The target is a thioesterase domain-containing protein from Pseudomonadota.

Target sequence: MSTEPSIAQFLQALPCTAQNVAELHGLLFAPWVKQQRLEFLEVEEGRVKARLPQDAEQHFLGGGICGQALMSAIDTVMSMAMLTYPRNSKGTASQNNQFLRPAAGDDLIIEAVVLKMGKHSAYGETRVSFEGSGELVVHSTSEYAF

Starting minibinder sequence: SDYPFSPEEERLFRRLRRRFKRAFKRRLRRLNEESGGGPKFSRRDFSELSAEFMVDGSDDFLLEMNNRFYDYVEDYLD

Predicted structure:
């Protein structure tokens, strides 16, 4: 069981940047979430891009990454995008997903964009696509409470 | 109504906010002078300044203080 940093230490580490994204990811999420082995590719204010590797442990019976794993990865990447602002949310209030194609045959690119950082709520959009073709696999919207 | 903070805590928030505002404006003025007229107050600048005001308090108090400081800065710079 890992030890979480104090809230003061966490707040002092913000914002999430390309330089600290791996450290923050490692400290903030449950071990089973971290087992997805997300690779953070780009981190900018209000935008995070990550790769989700194909992994048979995340497949459903028909192959492809199951919806539960996709929803977890989407929430993780959007949470990091929210942390590119030096605030801590009360957490995800909603995540709405449209699963458009089976997530099979290639690694996935997850790009999370903060559309609005409001005083009491923040809103984001996440696109999950195949790395090679760029075809959209999941479209997602999220609301975070503050 | 839902009651997250005591009257004493709300008074402390107001006192800390007044001190933060002065420090923020002082820091912003210094940054402008160093750059010759208008550097951005970065997200890292915010976190460093906010950290100067962290007191012994509950996690909820510290999170709320930081959010209230952020709201002030966002409103001021907008």
């Amino acid at each position: 069981m890992s030890t979480e940093p104090s809230i003061a230490q966490f707040l002092q580490a913000l914002p999430c940047t390309a330089q600290n994204v791996a450290e923050l990811h490692g400290l903030l999420f449950a071990p089973w979430v971290k087992q997805q082995r997300l690779e953070f590719l780009e981190v900018e204010e209000g935008r995070v891009k990550a790769r989700l590797p194909q992994d048979a442990e995340q497949h459903f019976l028909g192959g492809g990454i199951c919806g539960q794993a996709l929803m977890s990865a989407i929430d993780t990447v959007m949470s990091m995008a929210m942390l590119t602002y030096p605030r801590n949310s009360k957490g995800t209030a909603s995540q709405n997903n449209q699963f458009l194609r089976p997530a099979a045959g290639d690694d996935l690119i997850i790009e999370a964009v903060v559309l609005k950082m409001g005083k009491h709520s923040a809103y984001g959009e996440t696109r999950v696509s195949f790395e090679g073709s760029g075809e959209l696999v999941v479209h997602s919207t999220s609301e975070y409470a503050f | 109504s839902d009651y997250p903070f005591s009257p004493e805590e709300e008074r402390l928030f107001r006192r800390l906010r007044r001190r933060f505002k002065r420090a923020f404006k002082r820091r912003l003025r210094r940054l402008n002078e160093e750059s010759g007229g208008g550097p951005k107050f970065s997200r890292r600048d915010f976190s460093e300044l906010s950290a100067e005001f962290m007191v012994d308090g509950s996690d909820d108090f510290l999170l709320e203080m930081n959010n209230r400081f952020y709201d002030y800065v966002e409103d001021y710079l907008d």

All structures and binding effects here are computed rather than measured, and may be mistaken.

The binder's R44 hydrogen-bonds to the target backbone at Q12 and L14 and rests on P15, while its D59 touches target I7. Would R44H/D59E make a poorer binder? Yes, a poorer one is predicted. E59 still meets I7, but H44 keeps only P15, suggesting that the lost hydrogen bonds matter.

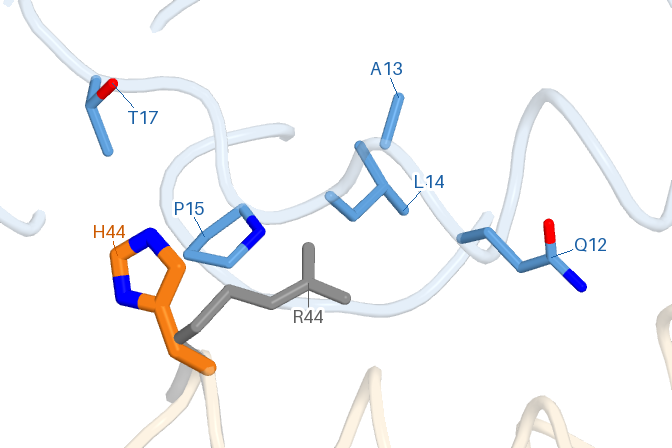
R44H is shown near target Q12, L14 and P15, with the old side chain gray, the new one orange and target residues blue. Here and below, any dashes link polar atoms that lie close in one sampled model; the description keeps to bonds found in a majority of the models.

Binder M54 lies against target A8 and L11, and binder Y70 against target P86 and R87. Does predicted binding get worse or better with M54L/Y70H? Worse, most likely. L54 trades L11 for target Q12, H70 keeps both partners, and binder D71 leaves target K119. Neither substitution can be blamed alone.

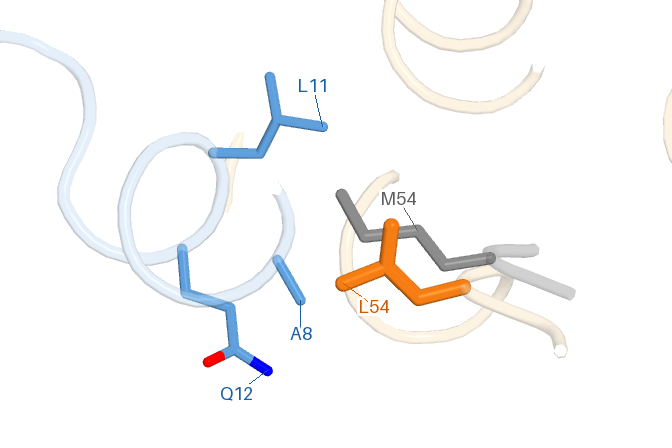
M54L is shown with target A8, L11 and Q12.

Binder R26 has no lasting target contact, and binder A51 touches target Q12. Is binding enhanced by R26E/A51S? Yes, it is predicted to be, and this candidate replaces the starting design as the incumbent. S51 stays against Q12, E26 remains unengaged, and binder N67 gains a hydrogen bond to target R87, so the benefit may be indirect.

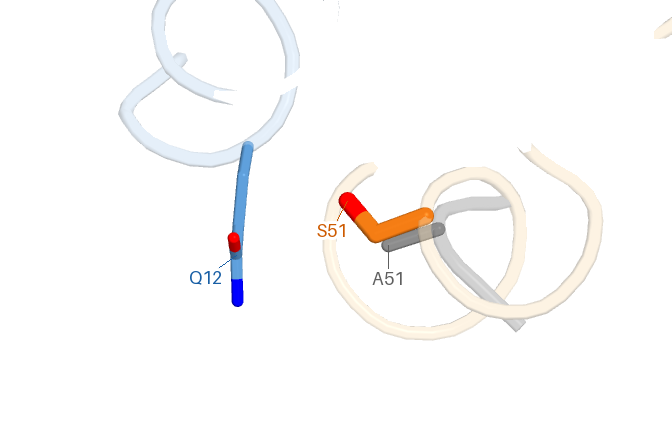
A51S is shown beside target Q12.

Suppose M54I replaces the methionine lying on target A8 and L11. Would the binder become poorer? No, it is modelled as about as good, and the incumbent stays. I54 keeps both contacts, so another hydrophobic side chain apparently serves. Binder L63 shifts from target L11 to F10, while binder S51 loses its Q12 contact and N67 its bond to R87.

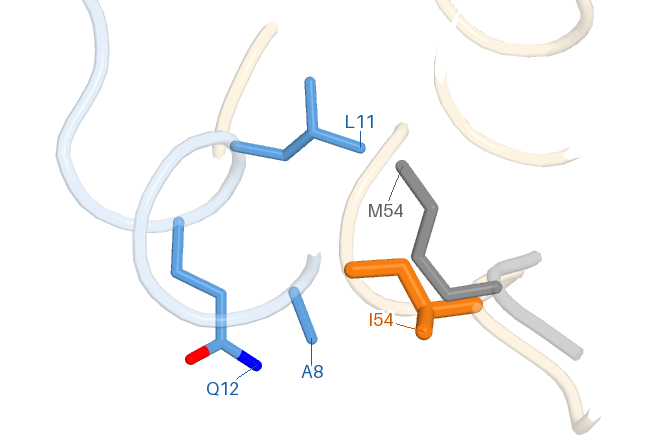
M54I is shown with target A8, L11 and Q12.

Binder D59 touches target I7, binder L63 meets target I7, L11 and N88, and binder Y70 covers target P86 and R87. Does D59A/L63M/Y70L make predicted binding worse or better? Far worse. M63 loses L11, while A59 and L70 keep their partners. Binder N67 loses its bond to R87, and gains elsewhere, including a salt bridge from binder E74 to R87, do not compensate. Poorer hydrophobic fit is plausible, but no single cause is isolated.

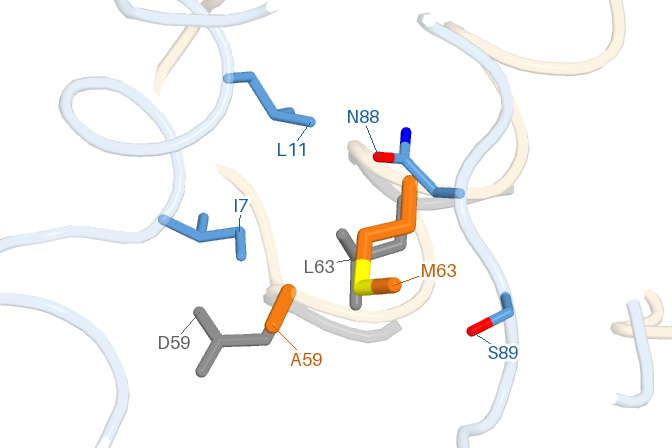
L63M and D59A are shown with target I7, L11 and N88.

Is binding enhanced by R44W, which replaces the arginine bonded to the backbone of target Q12 and L14? No, the prediction is diminished binding. W44 lies against target P15 and T17 without those bonds, and binder N67's bond to target R87 also goes. Aromatic bulk seems a poor replacement for arginine's long reach and hydrogen-bond donors.

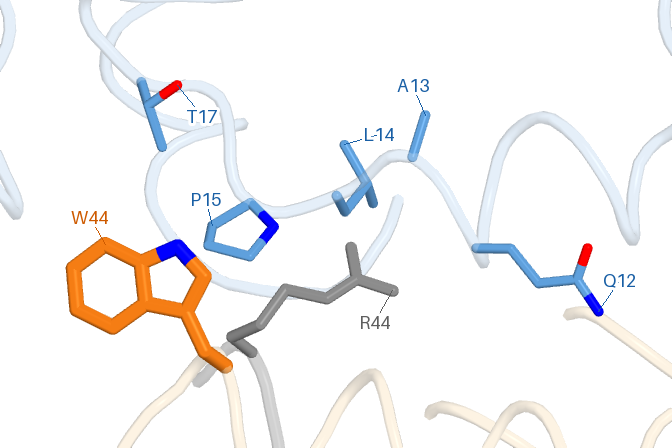
R44W is shown with target Q12, L14, P15 and T17.

Suppose R44L/M54I removes that same arginine along with the methionine on target A8 and L11. Would this be a poorer binder? Yes, a far poorer one is predicted, with no reliable bound arrangement. Since M54I alone is tolerated, suspicion falls on L44, whose side chain cannot hydrogen-bond.

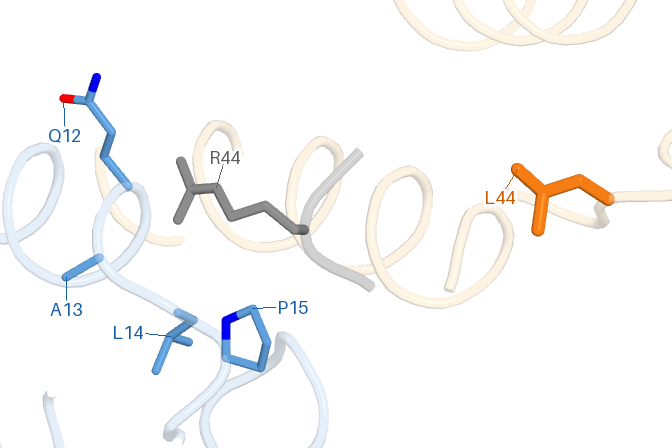
R44L is laid onto the incumbent's pose near target Q12, L14 and P15.

Binder R43 touches target P15 and P86, forms a salt bridge with E45 and bonds to the T84 backbone. Binder S51 meets target Q12, and binder M54 target A8 and L11. Does predicted binding get worse or better with R43I/S51F/M54P? Much worse. The candidate cannot be placed with confidence, so contacts offer no explanation. Lost polar bonds, crowding by phenylalanine and proline's rigidity are all possibilities.

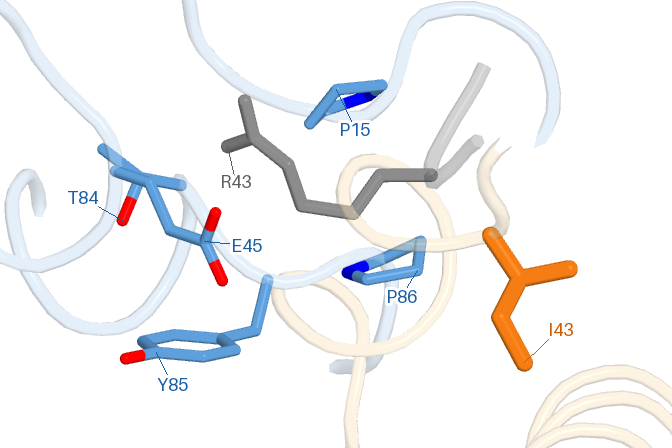
R43I is laid onto the incumbent's pose near target P15, E45, T84 and P86.

R43Y/M54L/V55Q changes the arginine paired with target E45, the methionine on target A8 and L11, and a loop valine with no stable partner. Is binding enhanced? Yes, according to the prediction, and this becomes the incumbent. Y43 lies against target P15, E45, Y85 and P86 and hydrogen-bonds to E45. L54 keeps A8 and L11, Q55 stays unengaged, and binder R44 adds a bond to the target's A13 backbone. The ring plausibly suits this proline-lined patch, though its contribution is not isolated.

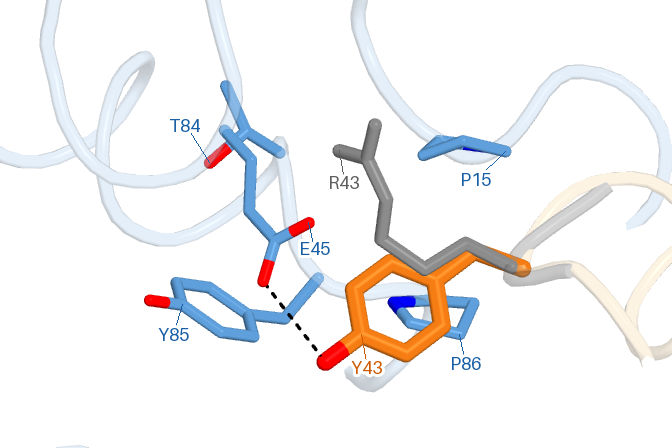
R43Y is shown with target P15, E45, Y85 and P86.

Suppose Y43P/R44E removes both that ring and the arginine bonded to target Q12, A13 and L14. Would the binder become poorer? Yes, far poorer in the prediction, and no dependable pose emerges. Proline may disturb the binder's second helix, and glutamate cannot donate hydrogen bonds to backbone carbonyls.

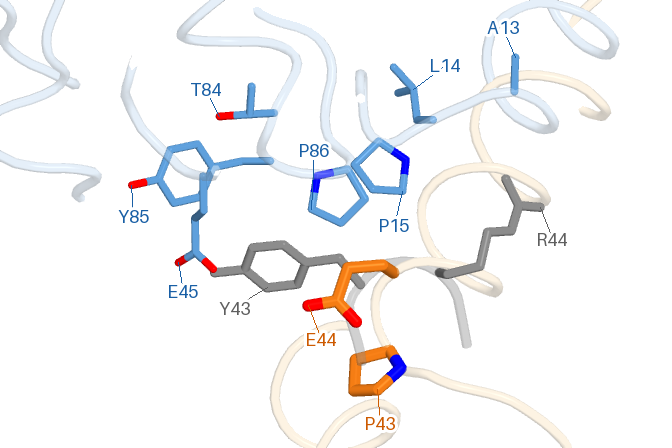
Y43P and R44E are laid onto the incumbent's pose near target L14, P15, E45 and P86.

R30, in the binder's first helix, makes no regular contact with the target. Does predicted binding get worse or better with R30E? Most likely neither, so the incumbent stays. E30 is equally unengaged, which probably explains why reversing the charge matters little.

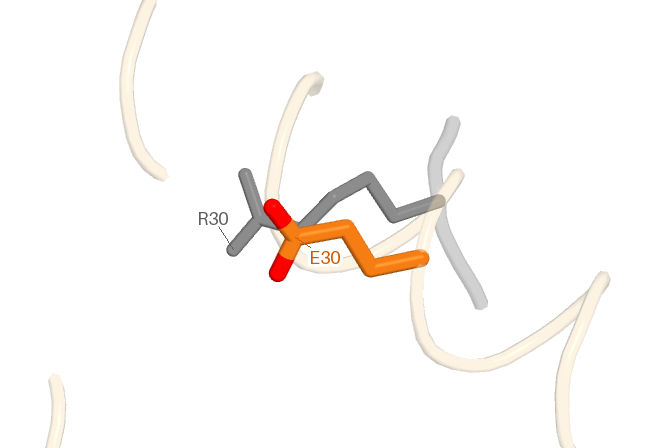
R30E is shown with no target residue close enough to draw.

Binder L54 touches target A8 and L11, binder D59 target I7, and binder L63 target I7, L11 and N88. Is binding enhanced by L54V/D59H/L63D? No, it is predicted to be greatly diminished. H59 keeps I7, but V54 reaches only A8, and D63 only N88, with a hydrogen bond. Binder R44 also loses its backbone bonds. A shorter side chain and a new charge probably serve this hydrophobic patch badly.

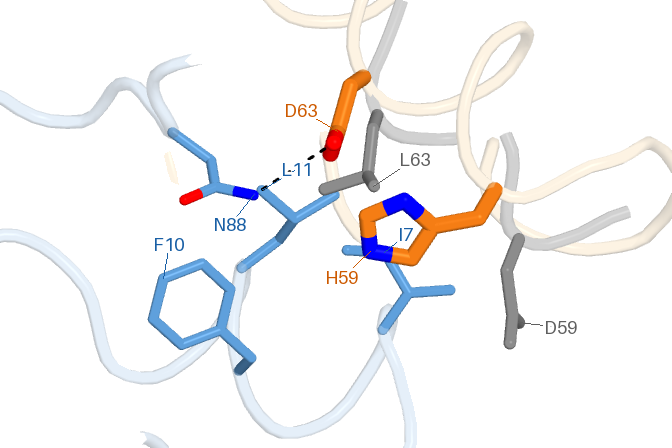
L63D and D59H are shown with target I7, F10, L11 and N88.

Binder S1 grazes target K90, binder Y43 bonds to target E45 beside the prolines, and binder S47 bonds to the target's L14 backbone. Would S1P/Y43F/S47T make a poorer binder? No, it is expected to be about as good, and the incumbent stays. P1 makes a backbone hydrogen bond to K90, and T47 keeps its bond while touching target Q12 and L14. F43 loses the E45 bond but retains the packing and adds target T84, hinting that the ring matters more than the hydroxyl.

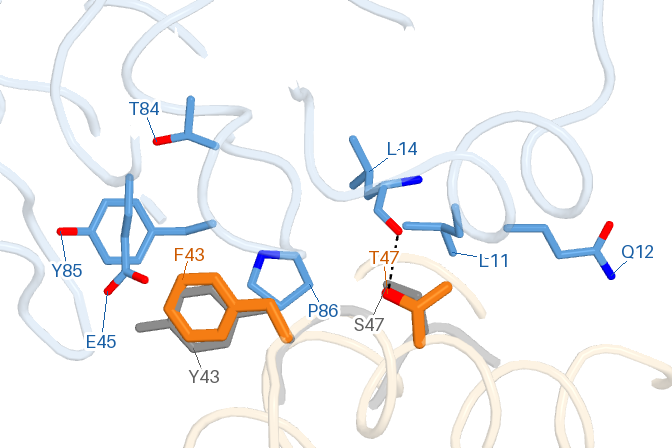
Y43F and S47T are shown with target Q12, L14, E45, Y85 and P86.

Binder G37 sits in a loop without a target partner, while binder Y43 covers target P15, E45, Y85 and P86, and binder L54 target A8 and L11. Does G37P/Y43P/L54I make predicted binding worse or better? Far worse, with no trustworthy pose. Y43P again accompanies a large loss, making it a suspect, although stiffening the loop could also hurt.

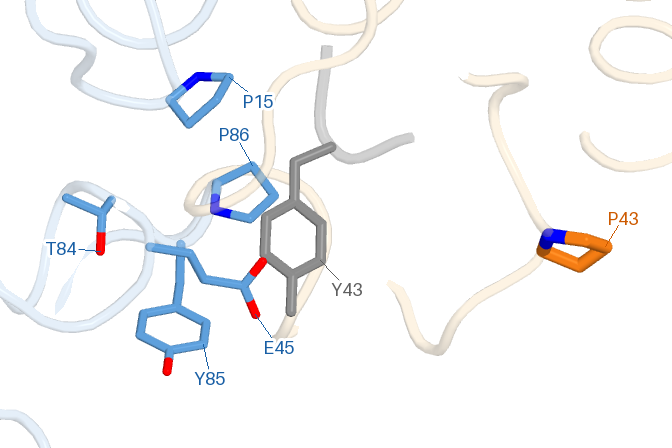
Y43P is laid onto the incumbent's pose near target P15, E45, Y85 and P86.

S50, in the binder's second helix, has no persistent target contact. Is binding enhanced by S50V? Yes, predicted binding improves, and this becomes the incumbent. V50 itself stays unengaged, but binder D2 now rests against target K90 and binder L54 against target Q12, while binder L63 leaves target L11. The contacts do not clearly explain the gain, though valine may adjust the binder's internal packing.

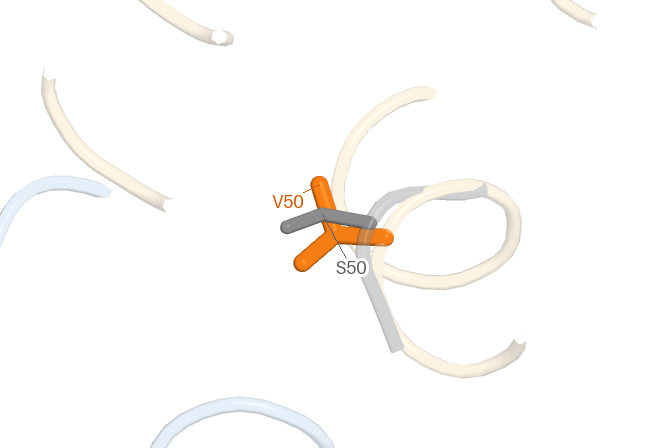
S50V is shown with no target residue near enough to draw.

Binder D2 forms a salt bridge with target K90, and binder D71 forms one with target R87 while touching K119. Would D2N/D71S make a poorer binder? No, computed binding is about as good, and the incumbent stays. N2 still touches K90 and S71 disengages. Both salt bridges vanish, so they appear dispensable, perhaps because water competes for these charges.

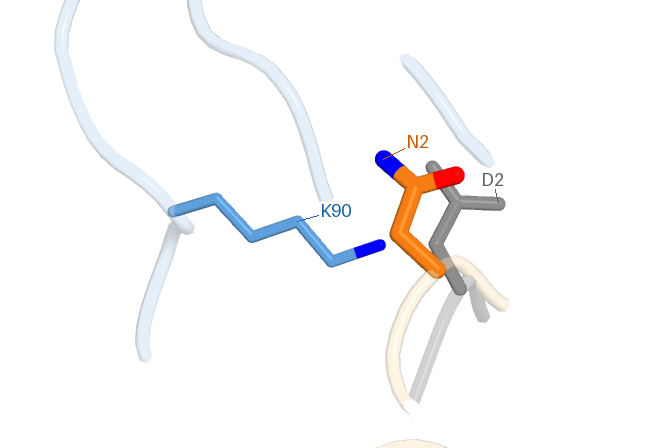
D2N is shown beside target K90.

The best design carries R26E/R43Y/S50V/A51S/M54L/V55Q. Its interface is confidently modelled, and it is predicted to bind far better than the starting design.

Final sequence: SDYPFSPEEERLFRRLRRRFKRAFKERLRRLNEESGGGPKFSYRDFSELVSEFLQDGSDDFLLEMNNRFYDYVEDYLD

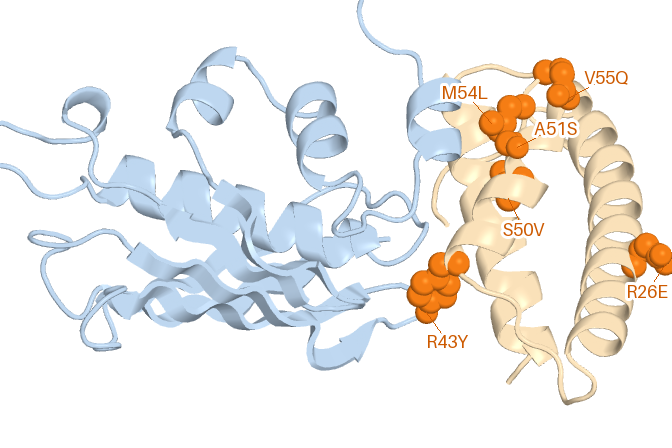
The final complex shows the target in pale blue and the binder in pale orange, with side chains changed from the start as orange spheres.

The predictions favor a binder whose second helix offers an aromatic ring at position 43 to target P15, E45, Y85 and P86, and an arginine at 44 to the target backbone at Q12 and L14. A small hydroxyl-bearing residue at 47 bonds to that same backbone, and valine is preferred to serine at 50. Hydrophobic side chains at binder 54 and 63, both leucine in the best design, cover the target stretch from I7 to Q12, while binder F46, N66 and Y70 gather around target P86.

The predictions disfavor replacing binder R44. On the evidence of combined substitutions only, they also warn against proline at 43 or 54, aspartate or methionine at 63, and giving up tyrosine at 70. The charges at binder 2, 30 and 71 appear to matter little.